Engineer: The target is an L,D-transpeptidase catalytic domain-containing protein from unclassified Elusimicrobiota, possibly just one domain of it. Where does the 64-residue minibinder sit?

Target: MITDPGRIQNAAVHITVDLTSQRLRVRSAELTGEFKISSGLLPGHGTPGSGKCFAPDAMEPMHYSSLYNNAPMANTIFFNGNIAVHATGAEALLGRPASHGCIRLSKADSKTVYDLVRANGKNNAVICVEGITPGKPAK

Starting binder: VELLYDAEDGDEGIKVTVYYDNGDYKVKEYYYTEEYINRIVEAIDEQYEDDDDVYLEFELLNEY

Predicted structure:
């Protein structure tokens, strides 16, 4: 977790995961964009870290999850323990929570984000999580 | 063109839950290739698109 406001403010790549809107926003000199995501599904798999910022940790062009039957995870950027940003082929679910905690992007958008962070250096990027995961309305 | 699915652990799984305003719900699991999952999701969205007292929940059983 990053607590230094200067580190956050001065990053070359700012990534914002907005759990409420199910969007990932990117701001950098190279591009500014907004991409649909699918985050962790409530009640038991909600993506953690809302209100906090993180540095990218490991980056892998292809990762296989040991936690979920060796599931493929292209263009993976870990940022909070086992929680990462990665590609999904299940693109019809983008815009709503459906995962077990990771932030899923389309294959094209994941490559865009991965290549941007790689080109700028992972130590020059920040990933901030905000908002509240949508769920079943209370009745 | 052949769509080859790695069959070592079988198909991908999705659990679909339909919640109704009265507290009832229905659950169904589907197993599929990656291409088929998107068609299932789209078909279910279409089935309930005019049903404003329903909440749909999709859980990917084999993804992180």
């Amino acid at each position: 977790m990053i607590t230094d406001p200067g580190r956050i403010q001065n990053a070359a790549v700012h990534i914002t995961v907005d759990l409420t809107s199910q969007r990932l926003r990117v701001r950098s000199a190279e591009l500014t964009g907004e991409f649909k995501i699918s985050s962790g599904l409530l009640p038991g798999h909600g993506t953690p870290g809302s209100g906090k910022c993180f540095a990218p940790d490991a980056m892998e062009p292809m990762h296989y999850s040991s936690l979920y039957n060796n599931a493929p995870m292209a263009n993976t950027i870990f940022f909070n323990g086992n929680i990462a940003v990665h590609a999904t082929g299940a693109e019809a679910l983008l815009g709503r929570p459906a995962s077990h905690g990771c932030i899923r992007l389309s294959k094209a958008d994941s490559k865009t984000v991965y290549d941007l962070v790689r080109a700028n250096g992972k130590n020059n990027a920040v990933i901030c999580v905000e908002g509240i995961t949508p769920g079943k309305p209370a009745k | 063109v052949e769509l080859l699915y790695d069959a070592e652990d079988g198909d991908e799984g999705i659990k679909v839950t339909v919640y109704y305003d009265n507290g009832d719900y229905k659950v169904k699991e589907y197993y599929y290739t990656e291409e088929y999952i998107n068609r299932i999701v789209e078909a279910i969205d279409e089935q309930y698109e005019d049903d404003d007292d329903v909440y749909l929940e999709f859980e990917l059983l084999n993804e992180y």

Analyst: On a site made largely of loops, including the target's nonpolar Ala90, Ala92 and Leu93, its basic Arg96 and Arg104, and its His100 and Cys102. The binder mainly uses helix 1, strand 3 and its C-terminal tail. All structures and binding outcomes here are computed predictions, not measurements.

Engineer: Taking the start as the working design, what do N38Q and L60D do?

Analyst: They are predicted to diminish binding. The binder's Asn38, in helix 1, hydrogen bonds to the backbone of target Gly89, Glu91 and Ala92, while its Leu60, in strand 3, rests against target Ala90, Leu93, Ala98 and Arg104. The mutant cannot be placed reliably, but a longer amide might misalign those bonds, and aspartate would put charge on a largely nonpolar patch.

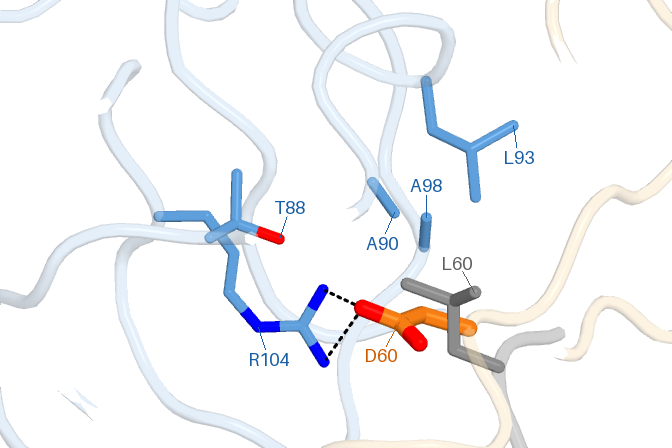
L60D near target Ala90, Leu93 and Arg104, with the old side chain gray, the new one orange and target residues blue. Throughout, dashed lines are the polar contacts of just the one model drawn; the text goes by what most predictions agree on, which may be fewer bonds.

Engineer: And D45E with Y64F?

Analyst: That mutant ranks worse. Binder Asp45 forms a salt bridge from the helix to target Arg96, and the binder's terminal Tyr64 hydrogen bonds to target Asn82. Lengthening the acid or removing the hydroxyl could disturb these, though the new arrangement is uncertain.

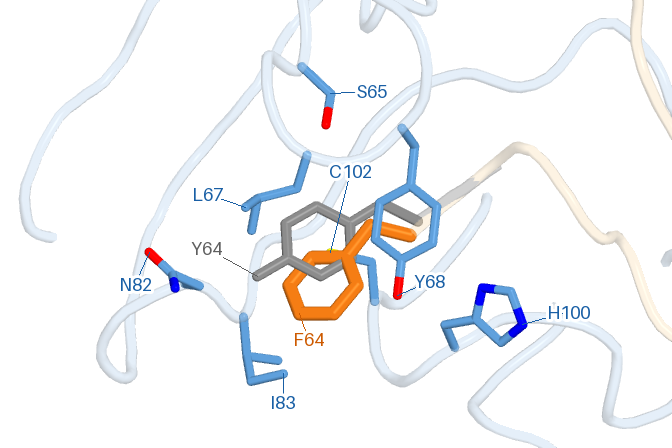
Y64F with target Leu67, Tyr68, Asn82 and Cys102.

Engineer: What about Y55S and L60V, both in strand 3?

Analyst: They are expected to reduce affinity. Binder Tyr55 lies along target Gly135, Lys136 and Pro137. Both replacements shrink a side chain that covers target surface, so lost packing is plausible, but there is no dependable structure to confirm it.

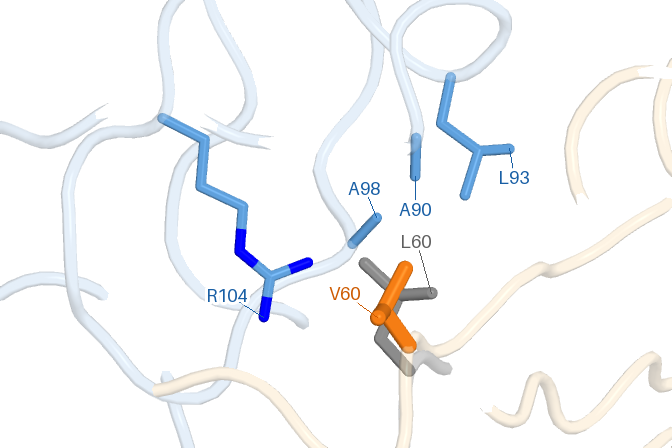
L60V with target Ala90, Leu93, Ala98 and Arg104.

Engineer: How do E59Q and Y64P fare?

Analyst: They are predicted to boost binding, and this becomes the working design. Binder Pro64 gives up tyrosine's contacts with target Leu67 and Asn82 and gains Met73, keeping Tyr68, Cys102 and a backbone bond to His100. Its compact, rigid ring may suit that spot. In strand 3, binder Gln59 trades a hydrogen bond to target His100 for bonds to the backbone of Ala98 and Ser99. Binder Glu34 loses its salt bridge to target Lys107. Either replacement could carry the gain.

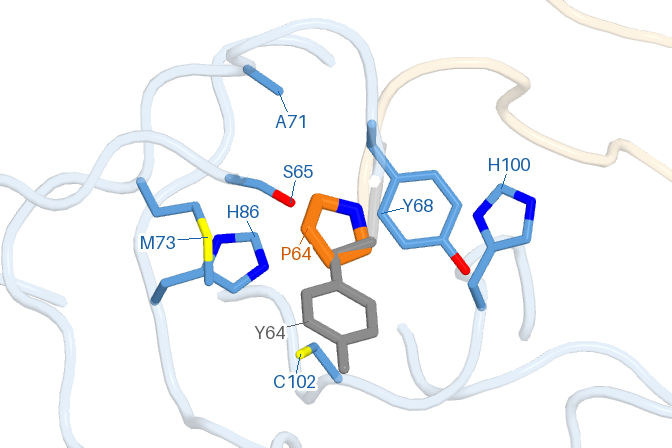
Y64P with target Tyr68, Met73, His100 and Cys102.

Engineer: What happens with E34I and E63L?

Analyst: The pair is predicted to impair binding. In the tail, binder Glu63 hydrogen bonds to target Thr88 and pairs with Arg104; leucine touches that arginine but makes neither polar link. In the helix, binder Ile34 loses glutamate's bond to the backbone of target Gly89. Nonpolar contact seems a poor substitute.

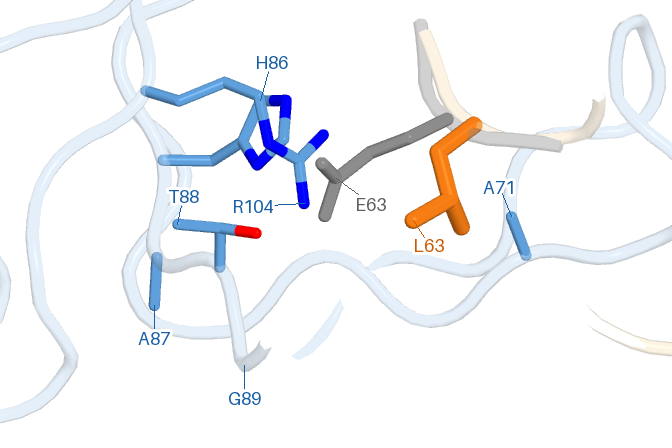
E63L with target Thr88, Gly89 and Arg104.

Engineer: And D45E with P64Y?

Analyst: It ranks far worse, with no trustworthy placement. Restoring tyrosine removes the proline that sits against target Met73, which may matter, but the longer acid facing target Arg96 could share the blame.

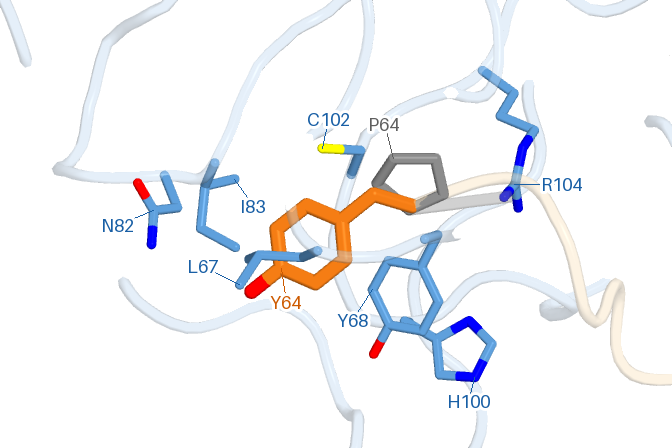
P64Y with target Tyr68, Asn82, His100 and Cys102.

Engineer: What do E34K and L60F give?

Analyst: They are predicted to be damaging. Binder Lys34 loses hold of target Gly89 and might be repelled by target Lys107. Binder Phe60 reaches target Ala90 but drops leucine's packing against Leu93 and Ala98, suggesting the ring fits less well. New contacts from binder Glu63 apparently do not compensate.

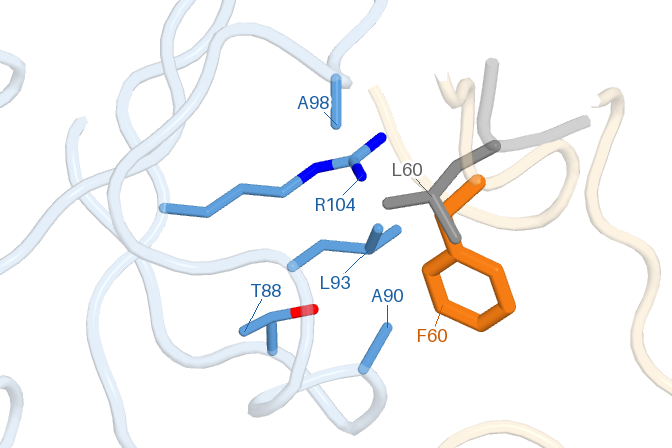
L60F with target Ala90, Leu93, Ala98 and Arg104.

Engineer: How about E34R and D45A?

Analyst: These are expected to reduce affinity. The geometry is unresolved, but alanine cannot pair with target Arg96, and arginine replaces the acid beside target Gly89. A more positive helix probably suits this basic site poorly.

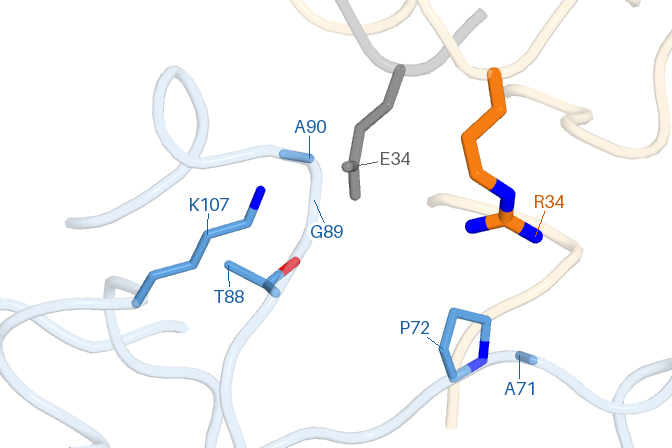
E34R with target Gly89, Ala90 and Lys107.

Engineer: And I14M with Q59E?

Analyst: This is predicted to improve binding and becomes the working design. Binder Glu59 regains its hydrogen bond to target His100 in place of glutamine's backbone bonds, while Met14, in binder strand 1, loses isoleucine's contact with target Leu93. Elsewhere, binder Asn22, Ile37 and Glu63 gain contacts with target Lys139, Ala90 and Arg104 respectively, but binder Leu60 leaves target Ala98. With such mixed changes, neither replacement earns sole credit.

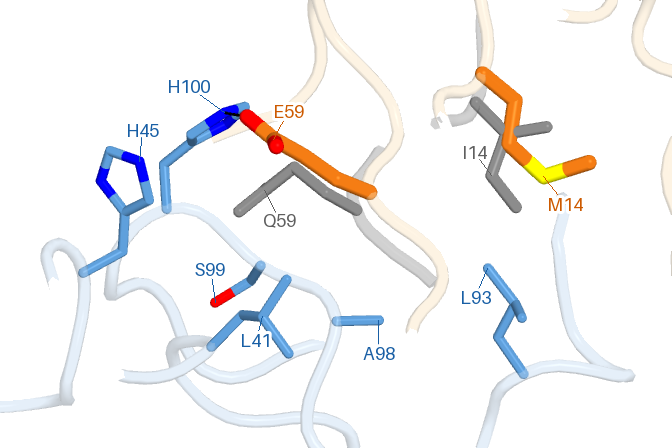
Q59E and I14M with target Leu41, Leu93 and His100.

Engineer: What about V41I and L60K?

Analyst: They are predicted to diminish binding sharply. In the helix, binder Ile41 meets target Ala92 and Leu93 just as valine does. Binder Lys60 loses target Leu93 and Arg104, touching only Ala90. A positive charge near that arginine is the likelier cause, though it is not tested alone.

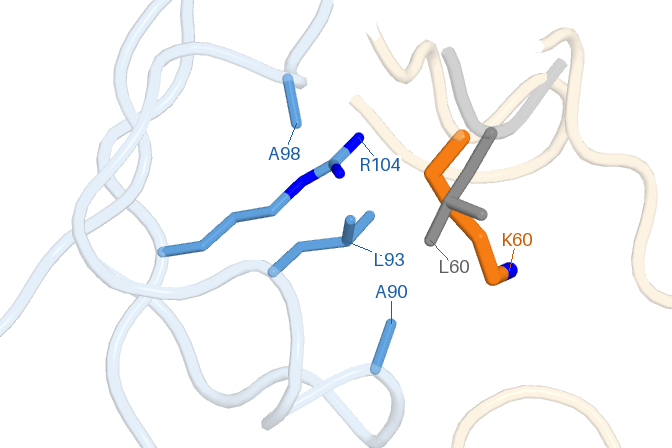
L60K with target Ala90, Leu93 and Arg104.

Engineer: How do Y55F and L61F compare?

Analyst: They are predicted to be tolerated, ranking about level, so the working design stays. Binder Phe55 loses the hydrogen bond to target Gly135 but still lies along Gly135 to Pro137, suggesting the ring matters more than the hydroxyl. Binder residue 61, in the tail, only grazes target Tyr68 and His100 either way.

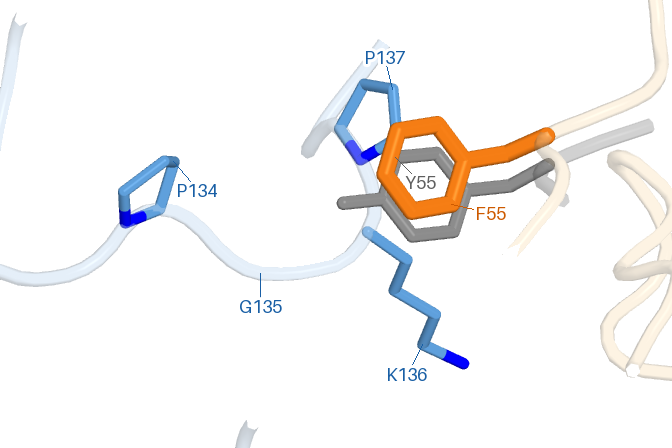
Y55F with target Gly135, Lys136 and Pro137.

Engineer: And I37V with E57T?

Analyst: They are expected to enhance affinity, and both join the working design. Binder Val37, in the helix, still touches target Ala90, and binder Thr57, in strand 3, still touches target Leu41. The contacts do not explain the gain, although threonine favors strands and removes a charge beside a leucine.

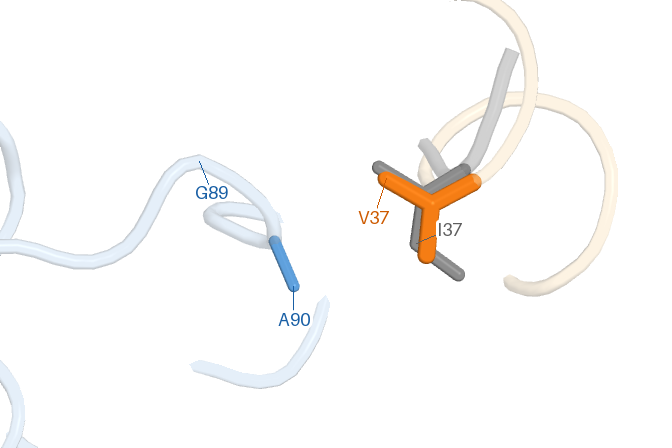
I37V with target Gly89 and Ala90.

Engineer: What do the loop replacements A7P and N62E do?

Analyst: The mutant ranks worse. Binder Asn62 only skims target Tyr68, Asn69 and Ala71, whereas glutamate hydrogen bonds to Asn69. Binder residue 7 has no lasting target contact in either form, so the cost is not evident at the interface.

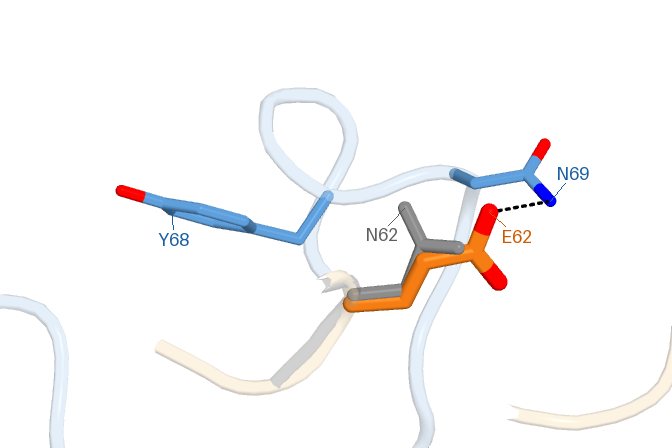
N62E with target Tyr68 and Asn69.

Engineer: And L4N with N22D?

Analyst: Together they are predicted to impair binding. Neither binder loop position holds the target steadily, before or after. An effect on the binder's own fold or charge is possible.

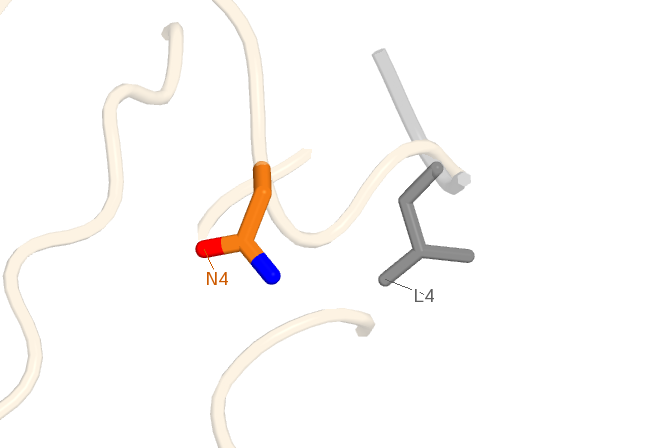
L4N, with the old binder laid onto the new pose and no target residue near enough to draw.

Engineer: How about R39E and N62E?

Analyst: That pair is expected to reduce affinity. Binder Glu62 bonds to and rests against target Asn69, while binder residue 39, in the helix, stays out of the interface. Added negative charge might strain an already acidic binder.

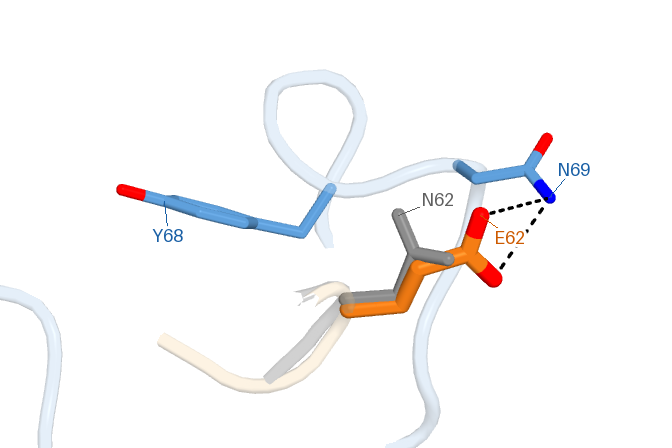
N62E beside target Tyr68 and Asn69.

Engineer: What if N22D and N62E come together?

Analyst: They rank worse. Binder residue 22 still lacks a stable partner, and binder Glu62 merely brushes the target, so its bond to target Asn69 looks unreliable. The contacts offer no clear cause.

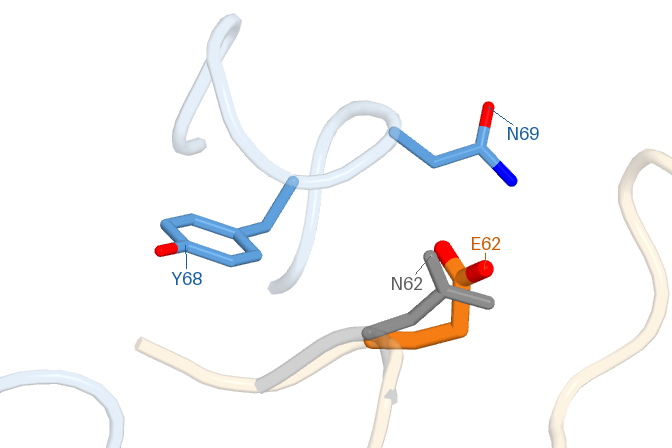
N62E shown with target Tyr68 and Asn69.

Engineer: And E8P with N22D?

Analyst: The combination is predicted to be damaging. Binder loop residue 8 has no steady partner either way, and binder Asp22 only just reaches target Lys139. Net charge is unchanged, so altered loop shape is one guess.

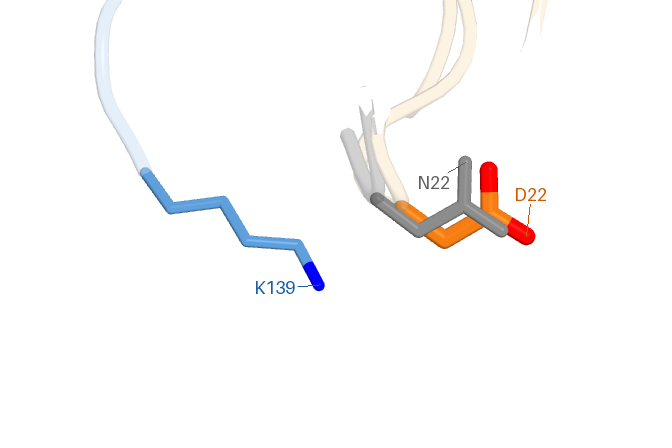
N22D with target Lys139.

Engineer: What about D11S and N62E?

Analyst: They are predicted to diminish binding. Binder loop residue 11 stays off the interface, and Glu62 touches the target as faintly as asparagine does, leaving the drop unexplained. Every mutant containing N62E or N22D ranks worse, though neither appears alone.

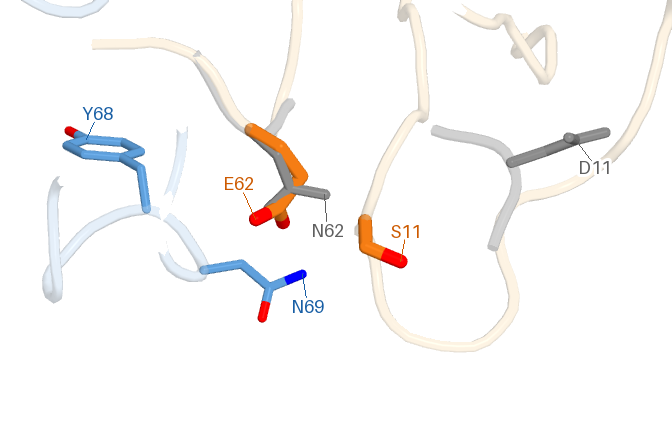
N62E and D11S with target Tyr68 and Asn69.

Engineer: Which design ranks best overall?

Analyst: The one carrying I14M, I37V, E57T and Y64P, with Glu59 restored. It ranks far better than the start, and its predicted interface is confident.

Final binder: VELLYDAEDGDEGMKVTVYYDNGDYKVKEYYYTEEYVNRIVEAIDEQYEDDDDVYLTFELLNEP

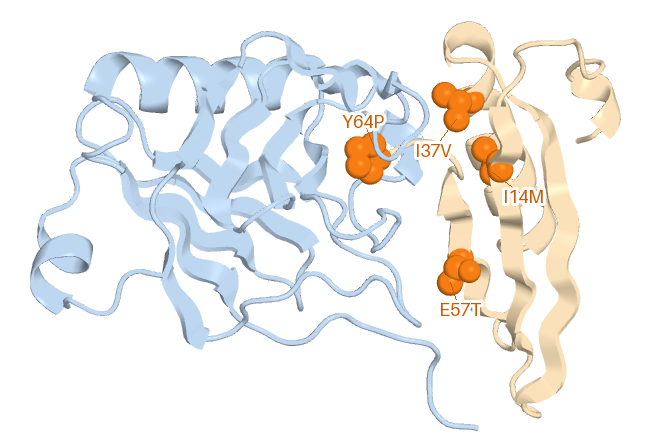
The whole final complex, with the target pale blue, the binder pale orange and side chains that differ from the start as orange spheres.

Engineer: So what does this target want from a binder?

Analyst: Replacements come in pairs, so single-position preferences are inferences. On the binder's helix, the predictions favor small nonpolar Val37 and Val41 against target Ala90, Ala92 and Leu93, with binder Asn38 bonding to the nearby target backbone. The binder's acidic Glu34 and Asp45 face target Lys107 and Arg96.

Along strand 3, they favor an aromatic ring at 55 over target Gly135 to Pro137, threonine at 57 by target Leu41, glutamate at 59 for target His100, and binder Phe58 and Leu60 against target Leu93. In the tail, they favor glutamate at 63 for target Thr88 and Arg104, and proline at 64 against target Tyr68, Met73 and Cys102.

They disfavor charged, smaller or aromatic replacements of binder Leu60, loss of the acids at 34, 45 and 63, and new acids at the peripheral positions 22 and 62.